The target is an ImmA/IrrE family metallo-endopeptidase from Bacillota, or possibly one domain of it: MLVSLLSNEINEQDYLVEHNAKIIYKKLPKRIYGFVFRYRNICLIVINWNISKEKKKKTLLHEFAHIELSHLDKQKQLLEFSIENIEDEADRYIKFIID

The starting binder is a nanobody, numbered sequentially along its chain: QVQLQESGGGLVQAGGSLTLSCAVSGLTDDIYAVGWFRQAPGKEREFVAAITEILDSTYYTDSVKGRFTISRDNAKNTVFLQMNSLKPEDTAVYYCAALLYGPYLRLGNEKDYNYWGQGTQVTVSS

The predicted pose of the binder on its target:
Amino acid sequence: MLVSLLSNEINEQDYLVEHNAKIIYKKLPKRIYGFVFRYRNICLIVINWNISKEKKKKTLLHEFAHIELSHLDKQKQLLEFSIENIEDEADRYIKFIID
Amino acid sequence: QVQLQESGGGLVQAGGSLTLSCAVSGLTDDIYAVGWFRQAPGKEREFVAAITEILDSTYYTDSVKGRFTISRDNAKNTVFLQMNSLKPEDTAVYYCAALLYGPYLRLGNEKDYNYWGQGTQVTVSS
């Protein structure tokens, strides 16, 4: 849980394993802070290397929160449309580009 | 290019306390984490503690949990290792090291760390 990570009850690597996630740091245009998408059951978090440390932190926490919310929605909504709700990379990418 | 410089080592009685400092300079934007390692005479270098740059998440080897605290002064790019309740088996050369961003971010594996300080001696007398 994100609360456990922020309180240091678990470390960052344990959190990533629990959510089947990986962080990738890339040089992107500065207006793109980061994005998250699922590929082959792995949550891939991309963080723009080319932004300030403060923006990296805020973006990373936002993507962690997004993963937790998506996991909860998946459990509530898994009956009929779970794949489509998880893997809409275009919608997420467009949102991050605009932001 | 990252440069690391340890300070604060010395001789201390068992049960005492000591604070090590690691001054970090150079191209620090690429640093994912700063770690402390130690090497006792005749032993392999082992992981002690690490702190991540973005979240300040802290990690400790089991033998130091509850006794050692790693922290950072963001204003001065300095990482500290507060060592309390010191034991003779804590006697070692202590090294700080920087782990850069990459595809595998394993804090306890010395081979993954890219830059190393020269080390500072800590001696705990009985």

All structures and binding changes described here are computed predictions, not laboratory measurements.

Mutating the binder's isoleucine 54 to glutamine and leucine 105 to alanine is expected to reduce affinity sharply. In the parent, Ile54 of CDR2 rests against target Lys56 and Lys57, while Leu105 of CDR3 makes no consistent contact. The variant has no reliable placement on the target. A polar amide may suit the lysines' hydrocarbon stems poorly, but either mutation could be responsible.

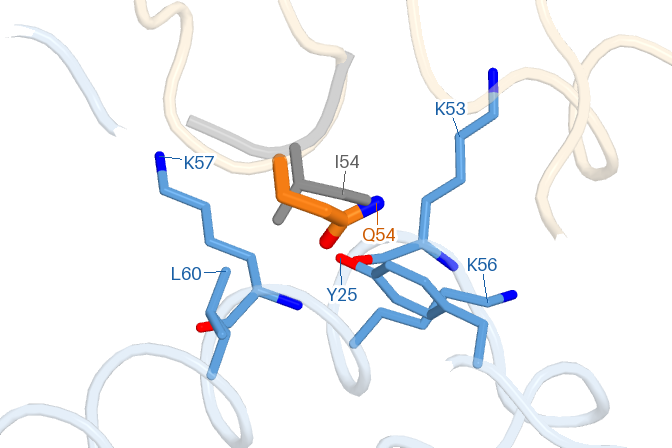
Isoleucine 54 to glutamine, with the old side chain in gray, the new one in orange and target residues, including Lys56 and Lys57, in blue. The close-ups each come from a single predicted structure, whose polar contacts are dashed; the text follows the consensus of the predictions, so the two can differ.

With aspartate 29 to proline in CDR1 and serine 57 to glutamate in CDR2, the modelled interface deteriorates severely. The original residues only graze target Lys56 and Glu12, respectively, yet no dependable binding mode remains. Glutamate could repel Glu12, or proline could distort CDR1.

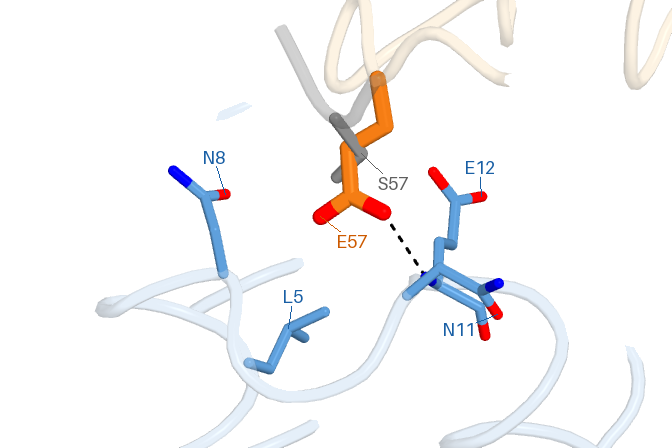
Serine 57 to glutamate, near target Asn8, Asn11 and Glu12.

Changing tyrosine 101 to serine in CDR3 leaves predicted affinity about the same. Serine still lies against target Tyr25, as the tyrosine did. Hydrogen bonds also appear from the binder's Asp29 backbone to target Trp49 and from its Thr52 to target Glu12. The ring seems dispensable in this parent, which is retained.

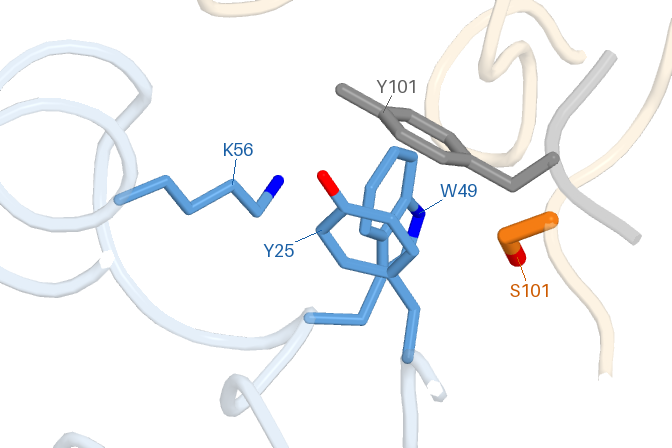
Tyrosine 101 to serine, with target Tyr25, Trp49 and Lys56.

The modelled interface holds steady when tyrosine 59 goes to glutamine. This CDR2 position keeps its packing against Asn11, in a target loop, and the new amide adds a hydrogen bond to it. The bond between binder Thr52 and target Glu12 appears again. Polar contacts may make up for the lost ring, but the mutation is not carried forward.

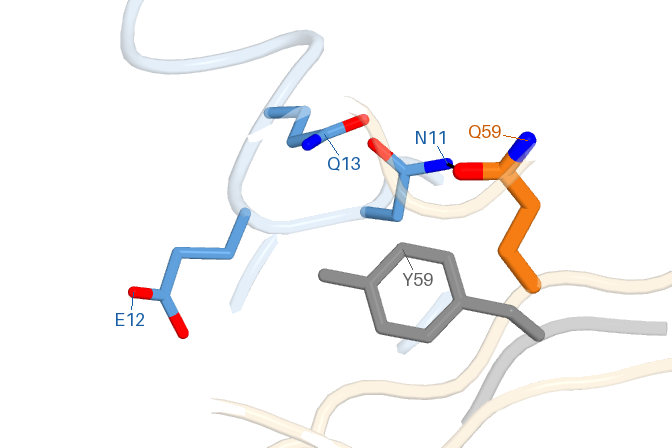
Tyrosine 59 to glutamine, beside target Asn11, Glu12 and Gln13.

Aspartate 30 to leucine, in CDR1, is expected to have little effect on affinity. Neither side chain engages the target consistently, so the charge probably matters little at this stage. Binder Ile54 gains contact with target Lys53, without a clear benefit.

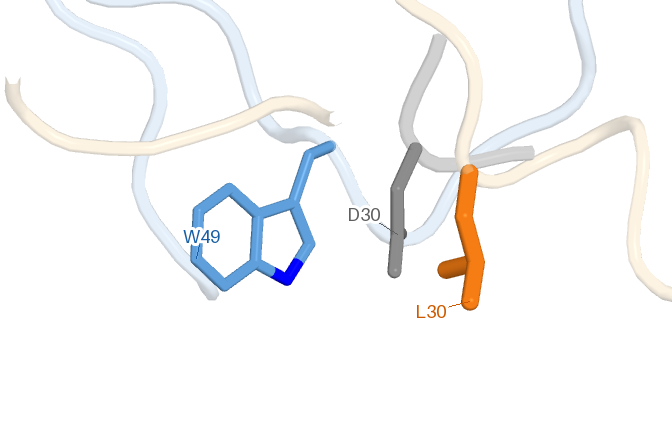
Aspartate 30 to leucine, with target Trp49.

Replacing tyrosine 101 with glycine makes no real difference to the modelled interface. Packing against target Tyr25 dwindles to a light touch, while binder Thr52 again bonds to target Glu12. As with serine, the starting design appears able to manage without a large side chain here.

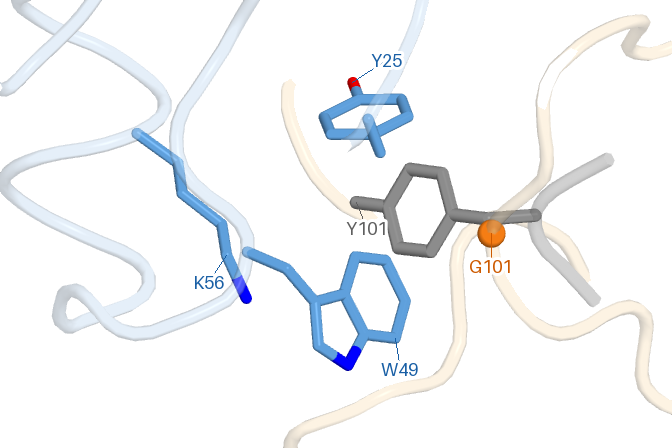
Tyrosine 101 to glycine, with target Tyr25, Trp49 and Lys56.

For aspartate 30 to isoleucine, predicted affinity is essentially unchanged. Like the aspartate, isoleucine finds no lasting partner, and binder Ile54 once more picks up target Lys53. A hydrophobic residue seems to offer nothing here, and the starting design remains the parent.

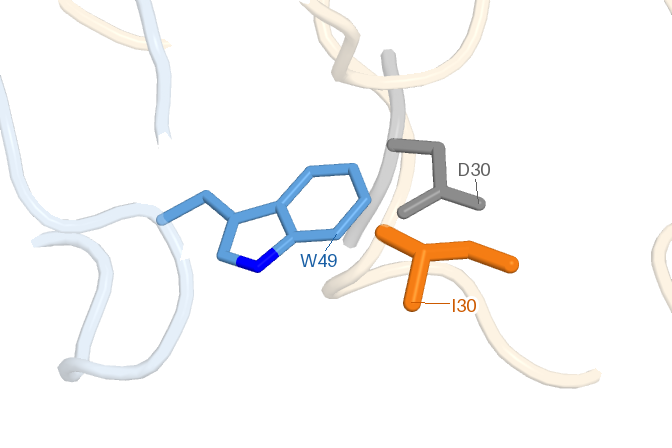
Aspartate 30 to isoleucine, with target Trp49.

Combining serine 57 to alanine with arginine 106 to histidine is expected to reduce affinity greatly. Ser57 only brushes target Glu12 in the parent and Arg106 of CDR3 has no regular partner, yet the variant cannot be placed with confidence. These sparse contacts do not explain the loss, and the two mutations cannot be separated.

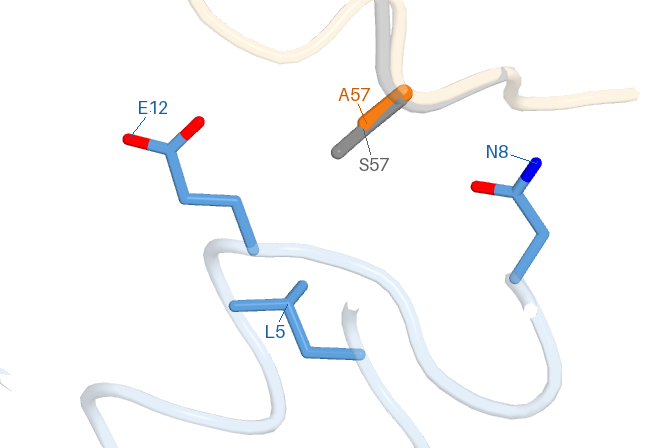
Serine 57 to alanine, overlaid on the parent's pose, with target Leu5, Asn8 and Glu12.

When tyrosine 104 in CDR3 becomes phenylalanine, the modelled interface improves. Neither ring makes consistent contact with the target, though binder Ile54 gains packing against target Lys53. That contact also appeared in the neutral variants at position 30, so it hardly explains the gain. Removing the hydroxyl may instead change how CDR3 settles. This variant becomes the parent.

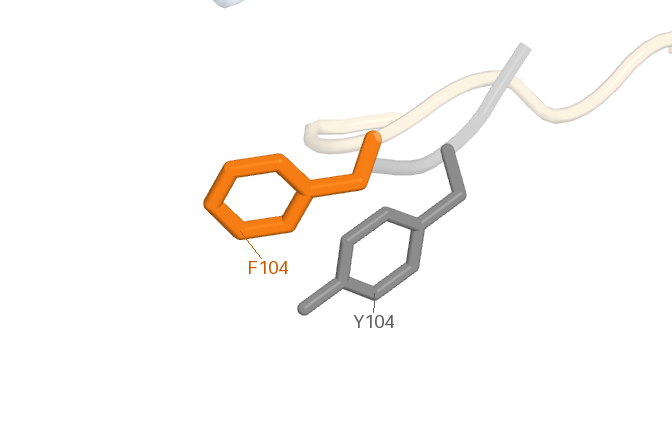
Tyrosine 104 to phenylalanine, with no target residue close enough to be drawn.

Leucine 55 to aspartate, together with proline 103 to valine, is expected to reduce affinity drastically. Leu55 of CDR2 sits against Lys57, Leu60 and Leu61 on a target helix, while Pro103 of CDR3 skims the target strand from Ile23 to Tyr25. The variant has no convincing pose. Burying a carboxylate among leucines is a plausible cause, although the valine may contribute.

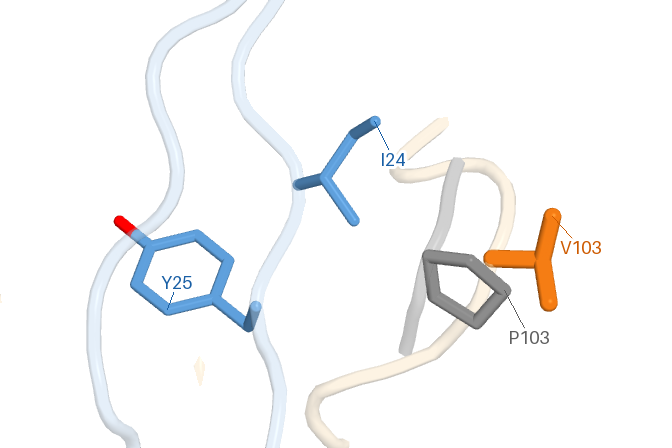
Proline 103 to valine, overlaid on the parent's pose, with target Ile24 and Tyr25.

Mutating glutamate 53 to glycine in CDR2 makes the modelled interface deteriorate. The backbone hydrogen bond to target Lys53 survives, but the salt bridge to that lysine disappears, as does its contact with binder Ile54. The cost could come from those losses or from glycine's flexibility, which may loosen the loop carrying Ile54 and Leu55.

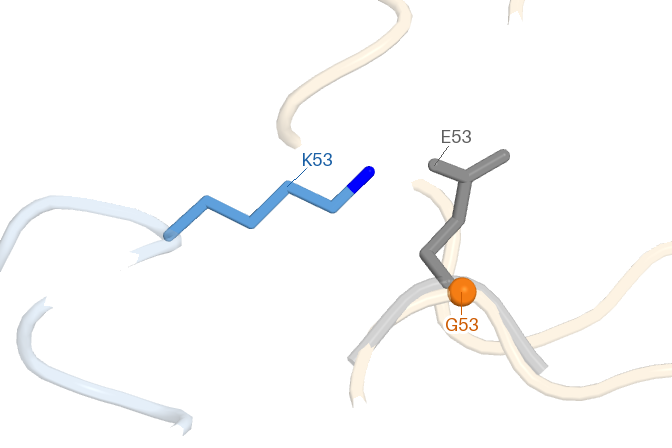
Glutamate 53 to glycine, next to target Lys53.

Tyrosine 101 to tryptophan is expected to reduce affinity. In this parent the tyrosine lies against target Tyr25, Trp49 and Lys56, whereas tryptophan contacts Ile23 and Tyr25. Binder Tyr32 also loses target Tyr25, and binder Glu53 loses its backbone bond to target Lys53. Since smaller residues were tolerated in the starting design, the larger ring probably fits poorly and shifts its neighbours.

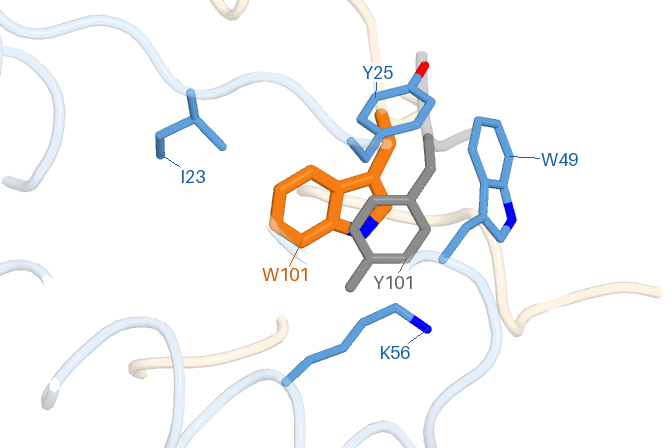
Tyrosine 101 to tryptophan, with target Ile23, Tyr25, Trp49 and Lys56.

The mutation of isoleucine 54 to tryptophan causes the modelled interface to deteriorate severely. Isoleucine nestles against target Lys53, Lys56 and Lys57, but with tryptophan no trustworthy pose is found. Both residues are hydrophobic, which suggests that size and shape matter at this spot.

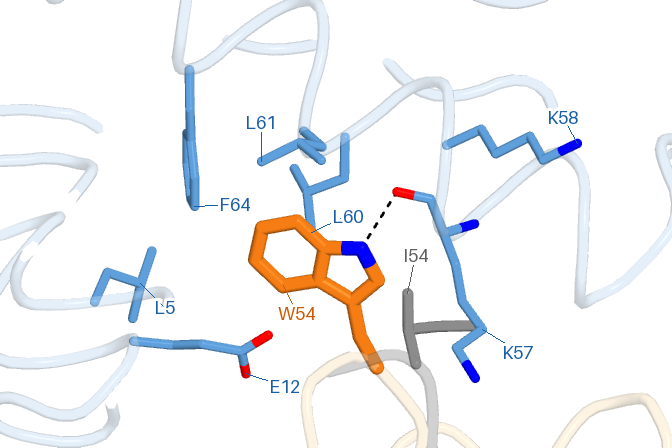
Isoleucine 54 to tryptophan, with target residues including Lys57, Leu60, Leu61 and Phe64.

Pairing glutamate 53 to isoleucine with proline 103 to glutamine is expected to enhance affinity greatly. Binder Ile53 keeps the backbone hydrogen bond to target Lys53 while giving up the salt bridge. Gln103 packs against target Ile24, which proline only skimmed. In CDR1, the Asp29 backbone now bonds to target Trp49, and Asp30 forms a hydrogen bond with Trp49 and a salt bridge with target Lys27. Packing is lost between binder Ile54, Tyr101 and Leu105 and target Lys53, Lys56 and Tyr25, respectively.

The salt bridge at position 53 is thus not essential in this combination. Isoleucine may steady CDR2 better than glycine did, and removing proline may let CDR3 lie along the target strand, but neither mutation can be credited alone. Both are carried into the new parent.

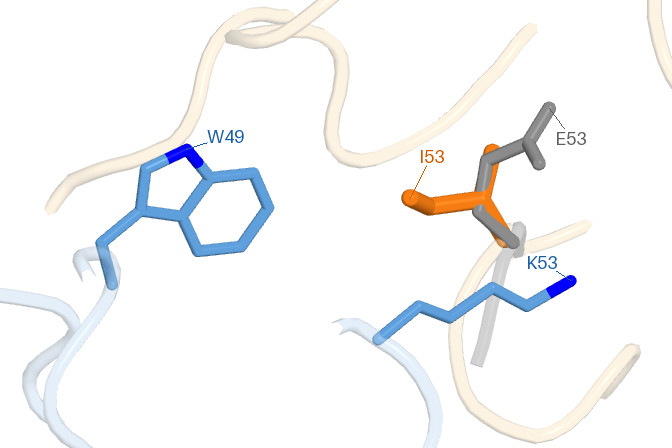
Glutamate 53 to isoleucine, with target Trp49 and Lys53.

With aspartate 112 to tyrosine, late in CDR3, the modelled interface deteriorates. Neither residue has a stable contact with the target, so the contacts give no explanation. The aspartate might help hold the loop in shape.

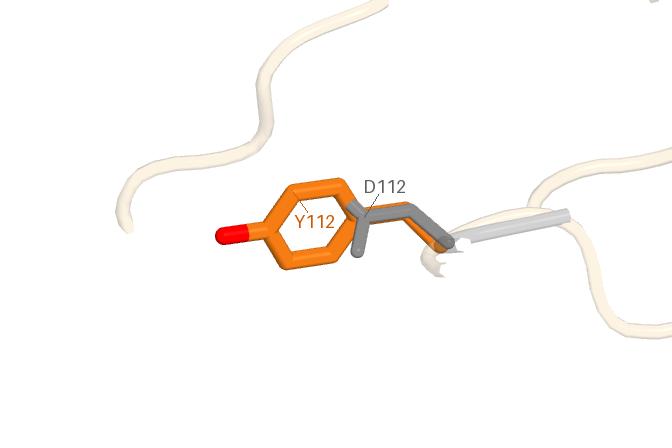
Aspartate 112 to tyrosine, with no target residue near enough to be shown.

Changing leucine 55 to phenylalanine is expected to reduce affinity steeply. The leucine fits among target Glu12, Lys57, Leu60 and Leu61, and the variant finds no well-defined position on the target. The site probably needs more than hydrophobicity, and a rigid aromatic ring may be too large for it.

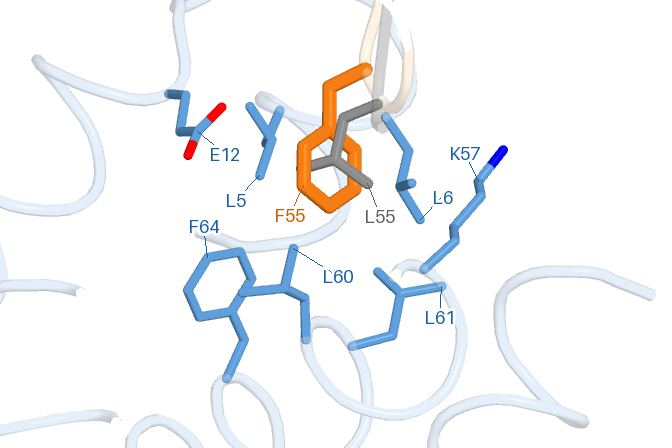
Leucine 55 to phenylalanine, among target residues including Glu12, Lys57, Leu60 and Leu61.

Tyrosine 32 to histidine in CDR1, along with tyrosine 59 to aspartate in CDR2, makes the modelled interface deteriorate. His32 still lies against target Tyr25 but lacks the tyrosine's hydrogen bond to Glu12. Tyr59 had covered target Asn11, Glu12 and Gln13 and bonded to the backbone of Glu12 and Gln13. Asp59 bonds only to Asn11, as the binder's Thr58 backbone now also does. Both shorter side chains let go of Glu12, and the aspartate may repel it, so either could account for the decline.

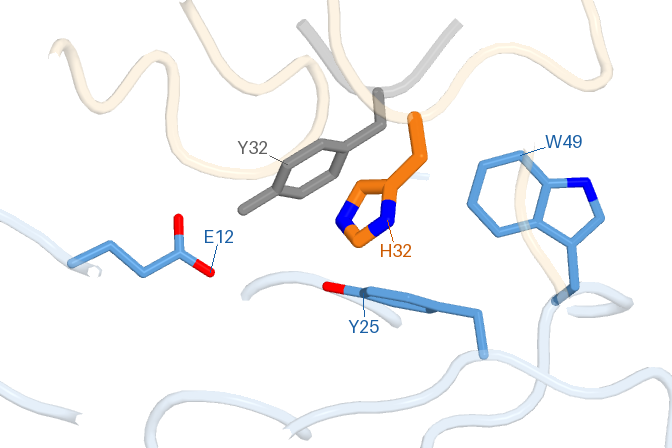
Tyrosine 32 to histidine, with target Glu12, Tyr25 and Trp49.

A variant carrying isoleucine 31 to leucine and leucine 55 to isoleucine is expected to reduce affinity markedly. In the parent, Ile31 of CDR1 has only glancing contact with target Trp49, while Leu55 occupies the site by target Leu60 and Leu61. No credible pose remains after the swap. Branching closer to the backbone may spoil the fit at position 55, although an effect from position 31 cannot be excluded.

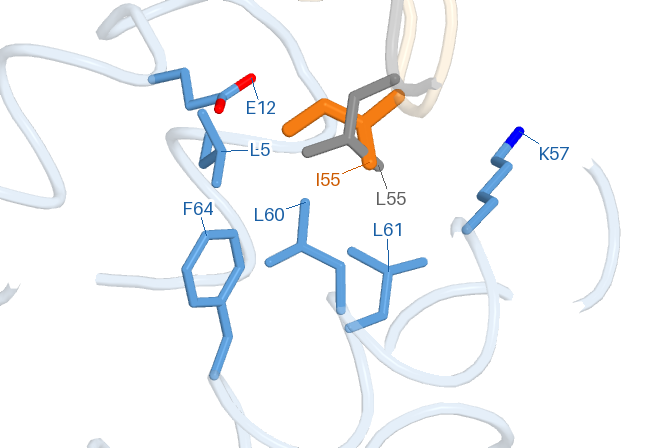
Leucine 55 to isoleucine, among target residues including Glu12, Lys57, Leu60 and Leu61.

On mutation of glycine 102 to phenylalanine in CDR3, the modelled interface deteriorates sharply. Gly102 forms a backbone-to-backbone hydrogen bond with target Tyr25, whereas phenylalanine makes no lasting contact. Binder Gln103 also leaves target Ile24, and binder Phe104 loses both its packing on target Lys22 and its backbone bond with Ile23. CDR3 appears to pair with the edge of this strand, and glycine probably supplies the room or backbone geometry required.

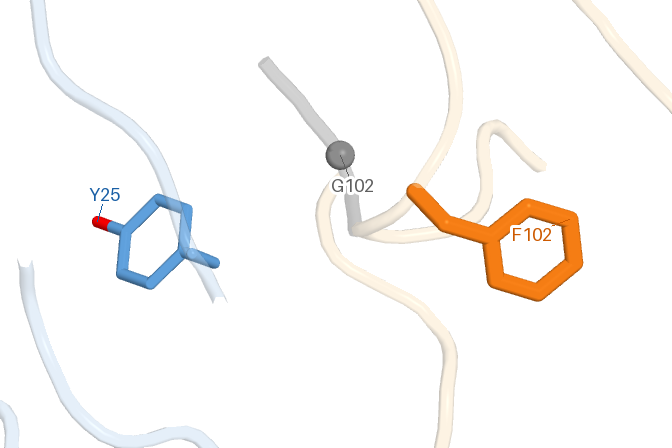
Glycine 102 to phenylalanine, beside target Tyr25.

The best design overall carries glutamate 53 to isoleucine, proline 103 to glutamine and tyrosine 104 to phenylalanine. Its modelled interface improves greatly on the starting one, though it is predicted with only moderate confidence.

The final sequence is: QVQLQESGGGLVQAGGSLTLSCAVSGLTDDIYAVGWFRQAPGKEREFVAAITIILDSTYYTDSVKGRFTISRDNAKNTVFLQMNSLKPEDTAVYYCAALLYGQFLRLGNEKDYNYWGQGTQVTVSS

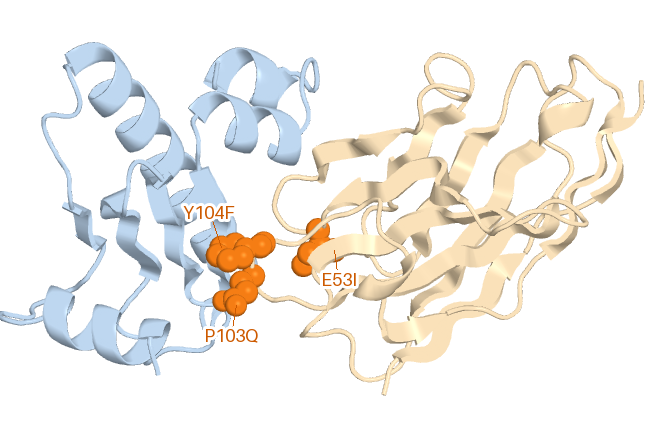
The whole final complex, with the target in pale blue, the binder in pale orange and the side chains that differ from the start as orange spheres.

Against this target, the predictions favor compact aliphatic residues in CDR2, with Ile54 against target Tyr25, Trp49, Lys56 and Lys57, and Leu55 against target Glu12, Lys57, Leu60 and Leu61. They also favor a CDR3 that runs along the target strand from Lys22 to Tyr25. There, Gly102 and Phe104 supply backbone hydrogen bonds, Gln103 and Phe104 supply packing, and Tyr101 contacts target Tyr25, Lys27 and Trp49.

Polar contacts complete the modelled site. Binder Tyr32, Ser57 and Tyr59 hydrogen-bond around target Glu12, while Asp29 and Asp30 engage target Trp49 and Lys27. Position 53 bonds to target Lys53 through its backbone and need not be acidic when Gln103 is present. Framework Arg72 and Lys76 lie close to that same lysine, a possible repulsion that no variant tests.

The predictions argue against large aromatic rings at binder positions 54, 55 and 102, tryptophan at 101, glycine at 53 and tyrosine at 112. Every variant that replaces Ile54, Leu55 or Ser57 fares far worse, though for Ser57 the evidence comes only from paired mutations.